# Cyclosporin Synthetase Carrier Domain: Mutations in a Nanobody Binder

The target is the carrier domain of cyclosporin synthetase simA from *Tolypocladium inflatum*.

Target sequence: APRNDTEIVLCEEYADILGTEVGITDNFFDMGGHSLMATKLAARLSRRLDTRVTVKEVFDKPVLADLAASIEQGS

Starting nanobody (VHH), the first template, numbered sequentially as shown: QVQLVESGGGLVQAGGSLRLSCGASGTKISSAVMGWYRQASGKQRELVASIFISGRKDYADSVKGRFTISRDNAKNTVYLQMNSLKPEDTAVYYCKAALLDDDWFFTYWGQGTQVTVSS

Modelled complex:
């Protein structure tokens, strides 16, 4: 259950910021993301997931499922 | 096919209350992040409240303390209790379901229900 919430929220924010449909195996930067968008993503995720998500984590784990797993482990 | 149908909107005096309902079919709301959005005339659609699969709730700052999101998984229905209504709450309110099916992300929207708050 918590994993599905994290993945869904990431998908919502990826899709909103990138302006496109996404799946959990998509890479933020391959889909057209760049550093300013990553900053916005990290801030939005931190608020919605009520946990600290850093820009570094977005760069280190650009595939959505990997970032979600990292967030779940760090919480 | 997934369908979301909002109800409970209407005209209410400032300070009053309304309860919106969003009945879902074709999916289980227990497996989705459910949200209420609103769109006032001439403005962008904005997120008002979310209820996560876990049961955690989140609210826009403008409605905290006045609005409560809840769900009844057995009835497959999400609610928005709106108290202490203000004219600035006037908008079309939309229910949204966000879910994963396999590895793919899907969203579904209701048709909207109008809430009008008179002074």
């Amino acid at each position: 259950a918590p994993r599905n919430d994290t993945e869904i929220v990431l998908c919502e924010e990826y899709a909103d910021i990138l302006g496109t449909e996404v799946g959990i195996t998509d890479n933020f930067f391959d889909m057209g993301g760049h550093s300013l968008m990553a900053t916005k993503l990290a801030a939005r995720l931190s608020r919605r997931l009520d946990t600290r998500v850093t820009v570094k984590e977005v760069f280190d784990k650009p595939v959505l499922a990997d970032l979600a797993a990292s967030i779940e482990q760090g919480s | 096919q997934v369908q979301l149908v909002e109800s409970g909107g209407g005209l209410v005096q400032a300070g009053g209350s309304l309860r919106l309902s969003c009945g879902a079919s074709g999916t289980k709301i227990s497996s989705a992040v459910m949200g209420w959005y609103r769109q006032a005339s001439g403005k962008q659609r904005e997120l008002v409240a979310s209820i996560f699969i876990s049961g955690r709730k989140d609210y826009a700052d403008s409605v905290k303390g006045r609005f409560t999101i809840s769900r009844d998984n057995a009835k497959n229905t999400v609610y928005l209790q709106m108290n202490s209504l203000k004219p600035e709450d006037t908008a079309v309110y939309y229910c949204k379901a966000a879910l994963l099916d396999d590895d793919w992300f899907f969203t579904y929207w209701g048709q909207g229900t109008q809430v009008t708050v008179s002074s």

All the structures and binding outcomes below were computed; none was measured in the laboratory.

## I53P and S54D

This mutant changed two neighbouring CDR2 residues of the starting nanobody, and it was predicted to bind far worse than the template. In the template, I53 lay against the target's D5, and its backbone hydrogen-bonded to that residue. S54 hydrogen-bonded to D5 through both its backbone and its side chain. The mutant's placement was too uncertain for its new contacts to be read. A likely reason for the drop is charge: D54 would put a second negative group beside D5. Proline also has no backbone N–H to offer, so either mutation could have done harm, and the pair cannot be separated. The starting nanobody remained the template.

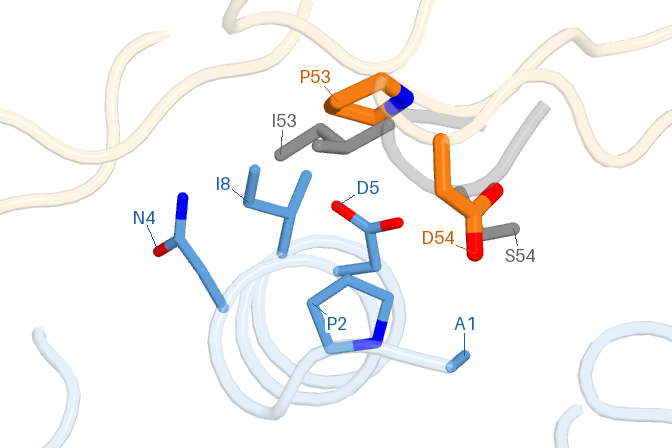
Close-up of I53P and S54D near target residues D5 and I8, with the old side chains in gray, the new ones in orange and the target's residues in blue. Throughout, dashed lines are the polar contacts of just the one model drawn; the text counts only contacts that most of the models share.

## D103N

Here one CDR3 residue exchanged its negative charge for a neutral amide of similar size. Predicted binding was essentially unchanged. D103 had sat against the target's I24 and shared a backbone-to-backbone hydrogen bond with it. N103 kept both contacts and added a hydrogen bond to the target's R3. That extra bond brought no visible gain, perhaps because the contacts with I24 were already in place and mattered more. The template stayed as it was.

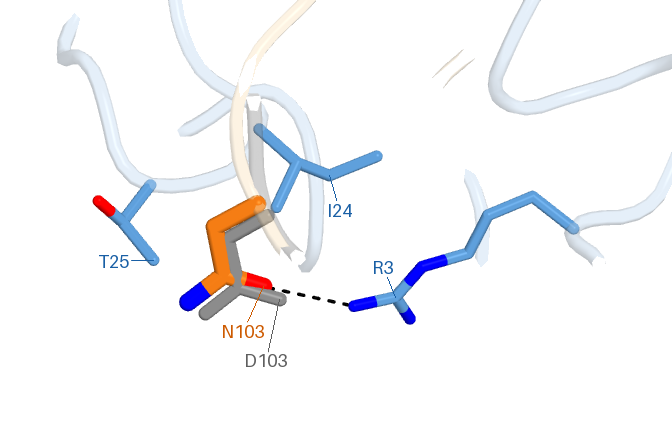
Close-up of D103N with target residues R3, I24 and T25.

## F105R

This mutation replaced a CDR3 aromatic ring with a long, positively charged side chain. The mutant ranked far worse than the template in predicted binding. F105 had rested against the target's C11, E12 and V22, a patch that is largely nonpolar apart from E12. The model gave no reliable placement for R105, so its contacts are unknown. One inference is that a charged group was poorly suited to a spot where a ring had been buried against C11 and V22, even with the acidic E12 nearby. The mutation was not carried forward.

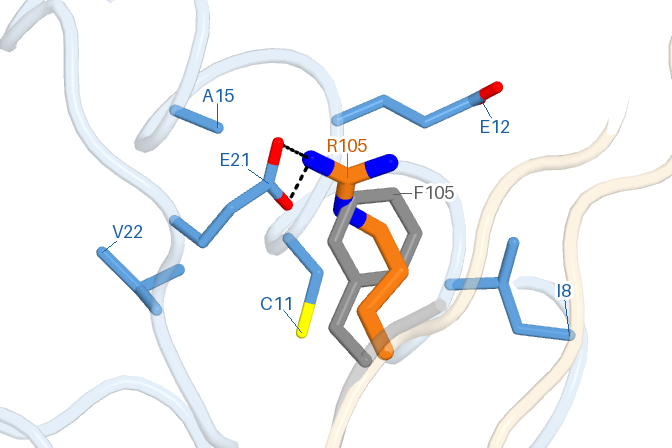
Close-up of F105R with target residues C11, E12 and V22 among those drawn.

## D103G

Position 103 in CDR3 was changed again, this time to glycine, which removed the side chain altogether. Predicted affinity stayed about the same. The template's D103 had touched I24 and bonded to it backbone to backbone, whereas G103 made only a slight contact with I24. Since so much contact was lost at so little predicted cost, the side chain at this position probably contributed little to the starting interface. The template did not change.

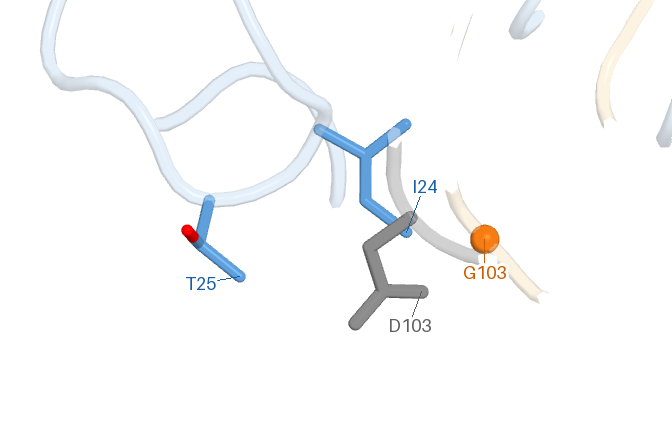
Close-up of D103G with target residues I24 and T25.

## S31R

This mutation put a long, positively charged side chain in CDR1, in place of a small polar one. The modelled interaction was neither clearly stronger nor clearly weaker. S31 had made no lasting contact with the target, and R31 managed only a glancing one with I8. A charged group gains little from an isoleucine, which may be why the extra length brought no benefit. The starting nanobody was still the template.

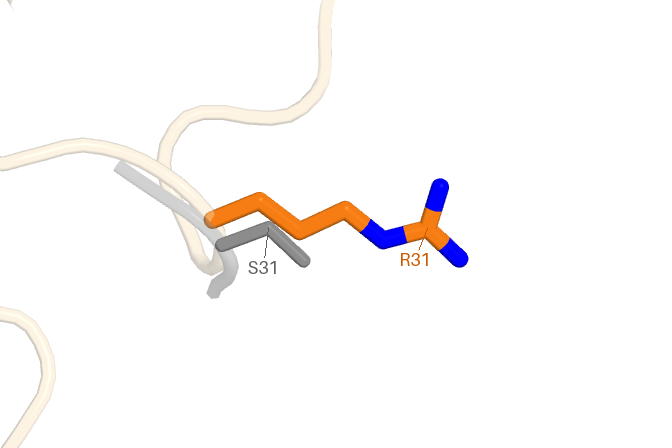
Close-up of S31R, with no target residue close enough to be drawn.

## I53P and D103K

This mutant paired a CDR2 mutation with a charge reversal in CDR3, and its predicted affinity decreased greatly. I53 had held the target's D5 by contact and by a backbone hydrogen bond. P53 lost that bond and only grazed D5 and I8. Elsewhere, V33 in CDR1 lost its contact with D5. K103, by contrast, kept both the packing and the backbone bond to I24. The contacts therefore point towards the loosened grip on D5, although no mutant tested I53P alone. Neither mutation was kept.

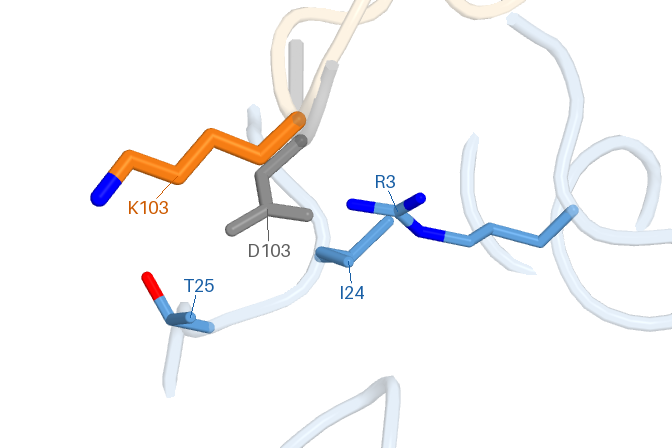
Close-up of D103K, from the I53P and D103K mutant, with target residues R3, I24 and T25.

## I53N and R56E

Both mutations were in CDR2: one made a greasy side chain polar, and the other reversed a charge. The mutant was predicted to bind far worse. N53 actually kept the backbone bond and the contact with D5, and added a side-chain hydrogen bond to it. At position 56, the template's arginine had hydrogen-bonded to the backbone of the target's R48, and E56 made no lasting contact. V33 also lost its touch on D5. The missing bond to R48 may have contributed, but the contacts do not fully explain so large a drop, and the two mutations were not tested apart. The template was retained.

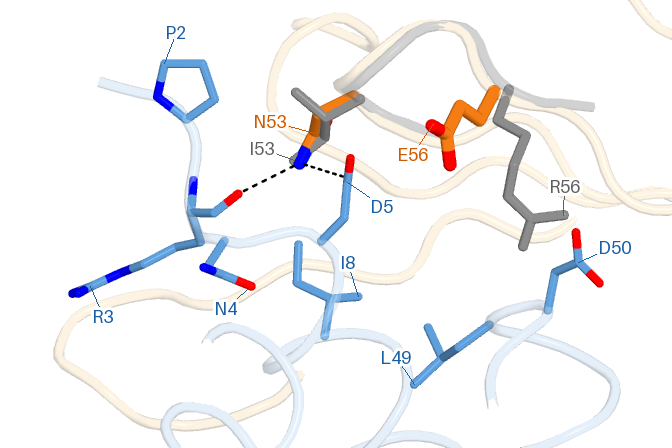
Close-up of I53N and R56E with target residues D5, L49 and D50 among those drawn.

## K96H and F105Y

Two CDR3 residues changed together, and the modelled interaction became far weaker. K96 had formed a salt bridge with the target's E12, while H96 had no stable partner. Y105 still lay against C11 and E12, exchanged its packing on V22 for contact with A15, and gained a backbone-to-backbone hydrogen bond with V22. Further away, V33 lost its contact with D5, and framework residue D61 lost its salt bridge with R47. The loss of ion pairs is a plausible cause, since histidine is a weaker partner for an acid than lysine. Still, F105Y cannot be cleared of blame. The starting nanobody remained the template.

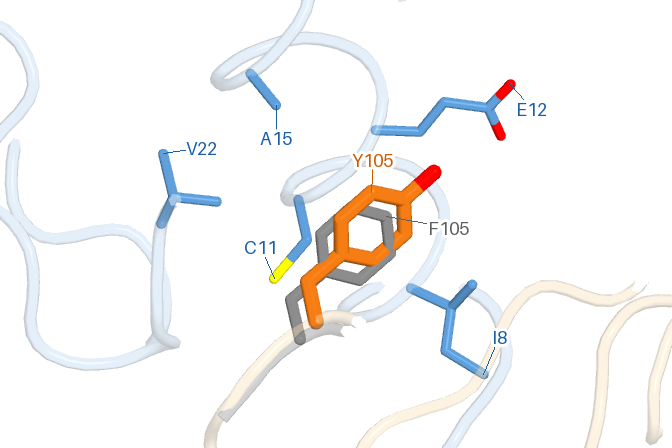
Close-up of F105Y, from the K96H and F105Y mutant, with target residues C11, E12, A15 and V22.

## R56H

This single CDR2 mutation replaced arginine with the shorter, less strongly charged histidine. The mutant was predicted to bind better than the template. R56 had hydrogen-bonded to the backbone of R48, and H56 only brushed R48 and D50. The gains came from its neighbours: F52 now reached L49, and D58 both packed against R48 and formed a salt bridge with it. V33 lost its contact with D5. A reasonable inference is that easing the positive charge beside R48 left that arginine better placed to pair with D58. R56H was carried forward, and the nanobody bearing it became the new template.

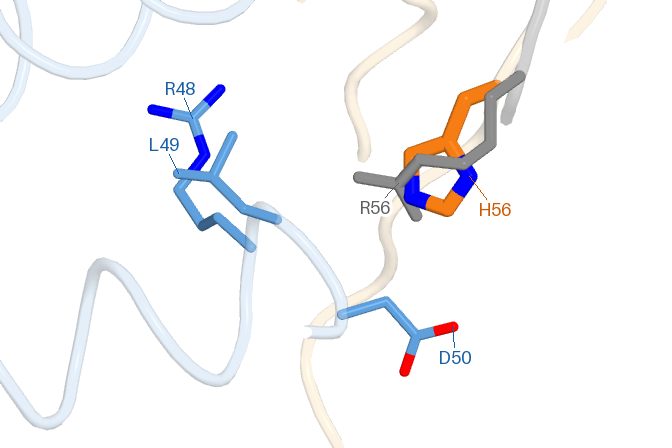
Close-up of R56H with target residues R48, L49 and D50.

## A98Y and D103I

Added to the R56H template, these two CDR3 mutations brought in a large aromatic ring and a greasy branched side chain. Predicted binding was greatly reduced. In the template, A98 sat against the target's E12 and D103 against I24. The mutant had no dependable placement, so its contacts cannot be described. Tyrosine is far bulkier than alanine and may have been crowded at position 98, but D103I changed at the same time and its share is unknown. The R56H template stayed in place.

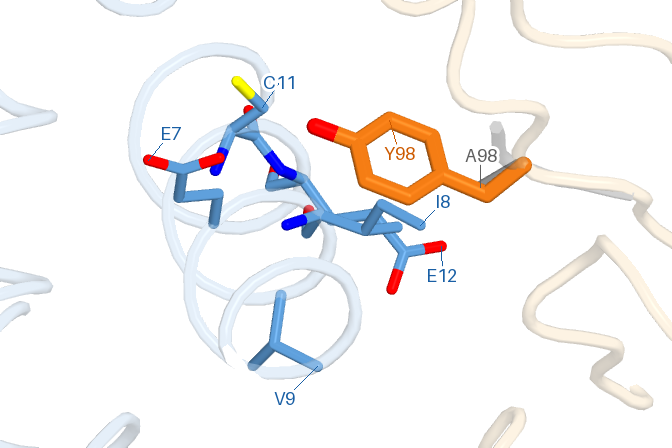
Close-up of A98Y, laid onto the earlier design's pose, with target residues E7, I8, V9, C11 and E12.

## A98L and L100M

Both mutations were again in CDR3, and both involved greasy side chains. This mutant, too, ranked far worse than the template in predicted binding. A98 had rested against E12, while L100 had filled a nonpolar area formed by I8 and I24, with E7 beside it. No trustworthy placement emerged for L98 or M100. Leucine offers E12 nothing polar and takes up more room than alanine, which may have hurt, but L100M could have contributed as well. Neither mutation was kept.

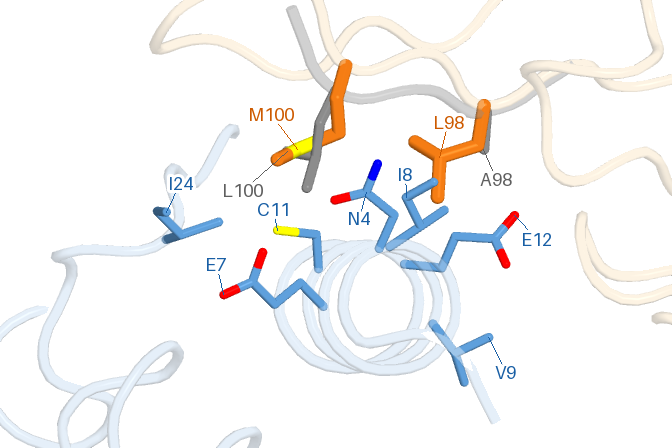
Close-up of A98L and L100M, laid onto the earlier design's pose, with target residues E7, I8, E12 and I24 among those drawn.

## F52P and D58N

This CDR2 pair removed an aromatic ring and neutralised an acid. The mutant was predicted to bind far worse. F52 had covered D5, V9 and L49, and P52 kept only a faint contact with D5. D58 had held R48 by a salt bridge, whereas N58 touched R47 and R48 only lightly. L47 in the framework also let go of R48, and a new backbone bond from G55 to D5 did not make up the difference. Losing the ring's nonpolar surface and the charge pairing would each be expected to cost affinity, and the two effects were not separated. The template was unchanged.

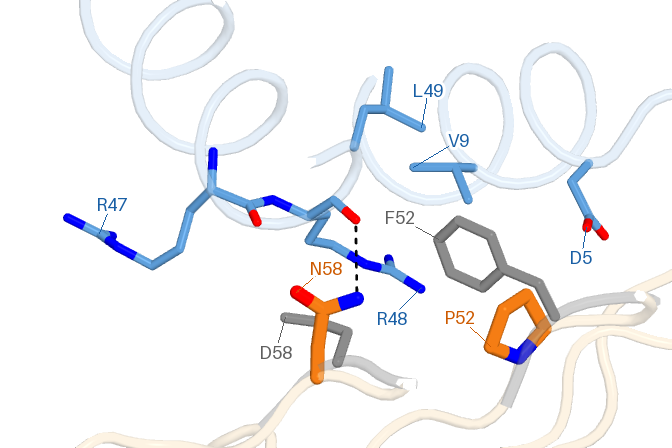
Close-up of F52P and D58N with target residues D5, V9, R47, R48 and L49.

## S50W

Here a small polar CDR2 residue became the largest aromatic one. The modelled interaction was far weaker than the template's. S50 had hydrogen-bonded to the target's R48, and W50 packed against R48 instead. Around it, L47 and D58 lost their packing on R48, and F52 lost its contact with L49. The bulky ring probably pushed these neighbours aside, so that one new contact replaced several. S50 stayed in the template.

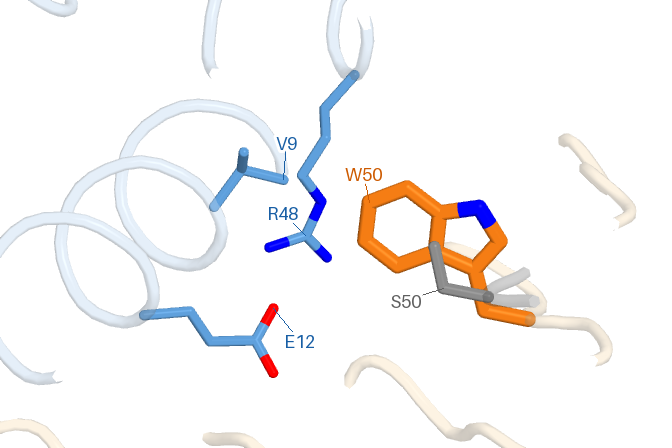
Close-up of S50W with target residues V9, E12 and R48.

## S50G and D103N

This mutant removed the side chain at position 50 in CDR2 and neutralised position 103 in CDR3. Its predicted affinity decreased greatly. G50 no longer bonded to R48, and D58 lost both its packing and its salt bridge there. N103 kept its contact with I24 and gained a backbone-to-backbone bond with it. Because D103N alone had made little difference in the starting nanobody, the lost hold on R48 is the likelier cause. That earlier comparison used a different template, however, so some doubt remains. The R56H template was kept.

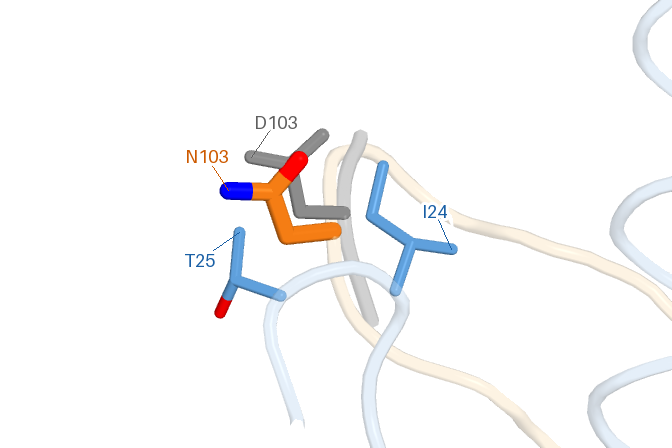
Close-up of D103N, from the S50G and D103N mutant, with target residues I24 and T25.

## A98S and W104R

Two CDR3 mutations were made here: a small hydroxyl-bearing residue at 98, and a positive charge in place of an aromatic ring at 104. The mutant ranked better than the template in predicted binding. A98 had only touched E12, whereas S98 kept that contact and added a hydrogen bond to the same residue. Position 104 had no lasting contact with the target before or after. The new bond suits an acidic partner and may explain the gain, though W104R could have helped in ways the contacts do not show. Both mutations joined R56H in the new template.

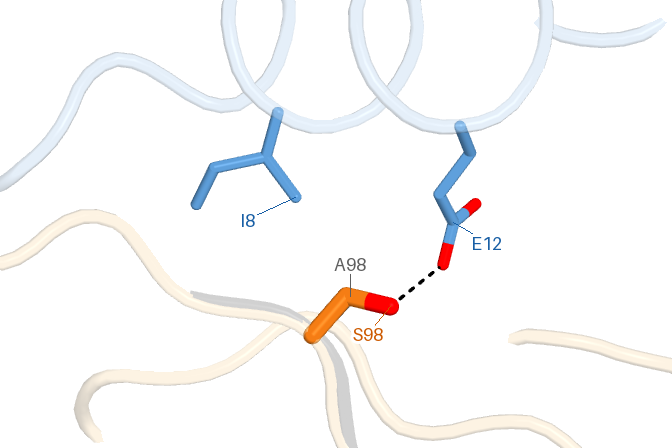
Close-up of A98S, from the A98S and W104R mutant, with target residues I8 and E12.

## D58Y

This mutation exchanged a CDR2 acid for a large aromatic side chain. Predicted binding was about the same as the template's. D58 had packed against R48 and formed a salt bridge with it. Y58 gave up the ion pair but spread across both R47 and R48, while S50 lost its hydrogen bond to R48. Broad contact between the ring and the arginines may have offset the missing charge. With no gain predicted, D58 was retained.

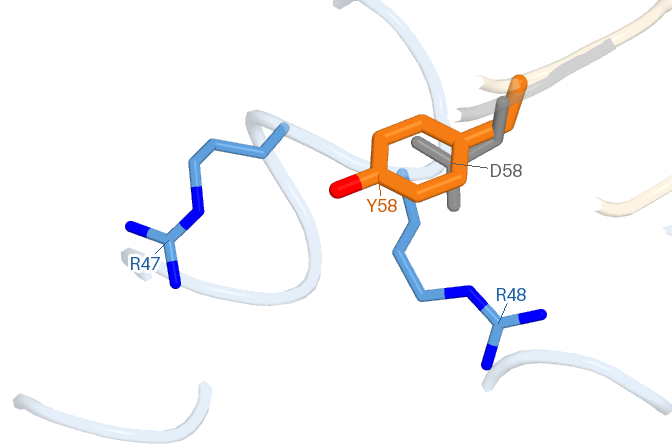
Close-up of D58Y with target residues R47 and R48.

## The Final Design

The best design overall was the template carrying R56H, A98S and W104R. It was predicted to bind far better than the starting nanobody, with a confidently modelled interface.

Final nanobody: QVQLVESGGGLVQAGGSLRLSCGASGTKISSAVMGWYRQASGKQRELVASIFISGHKDYADSVKGRFTISRDNAKNTVYLQMNSLKPEDTAVYYCKASLLDDDRFFTYWGQGTQVTVSS

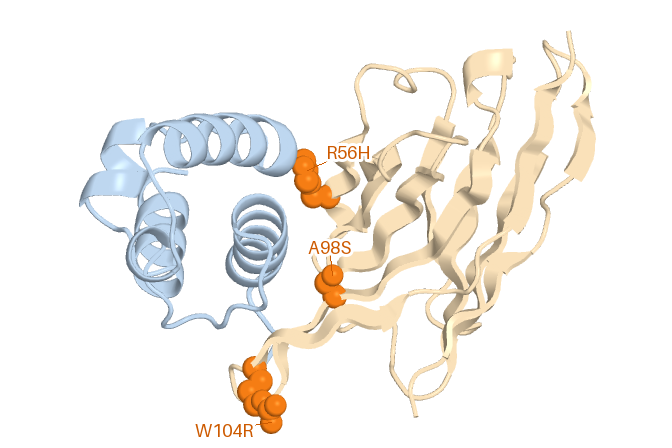
The whole final complex, with the target in pale blue, the binder in pale orange and the side chains that differ from the start shown as orange spheres.

## What This Target Wants from a Binder

The predictions favor a binder that answers each part of this surface in kind. At the target's D5, I53 and S54 supply backbone hydrogen bonds, and S54 adds one from its side chain. Every mutant that altered I53 ranked far worse, but each carried a second mutation, so caution there is sensible rather than proven.

Around R48, the predictions favor a small polar residue at 50, since tryptophan alone was costly and glycine failed as part of a pair. Position 58 appears to accept either an acid or a tyrosine, which can engage the arginines in different ways. Histidine at 56 was predicted to be better than arginine.

At E12, K96 offers a matching positive charge. Position 98 seems to call for something small and preferably polar: serine appeared in an improved pair, while tyrosine and leucine appeared in pairs that ranked far worse. The nonpolar surfaces are covered by F52 over V9 and L49, L100 over I8 and I24, and F105 over C11. Arginine at 105 should be avoided, while the effect of tyrosine there remains unresolved.

Positions 31 and 103 look more forgiving. S31R, D103N and D103G, each made alone in the starting nanobody, changed little. The predictions therefore favor protecting the contacts with D5, R48 and E12 first, and avoiding bulk at position 50 or a misplaced charge at position 105.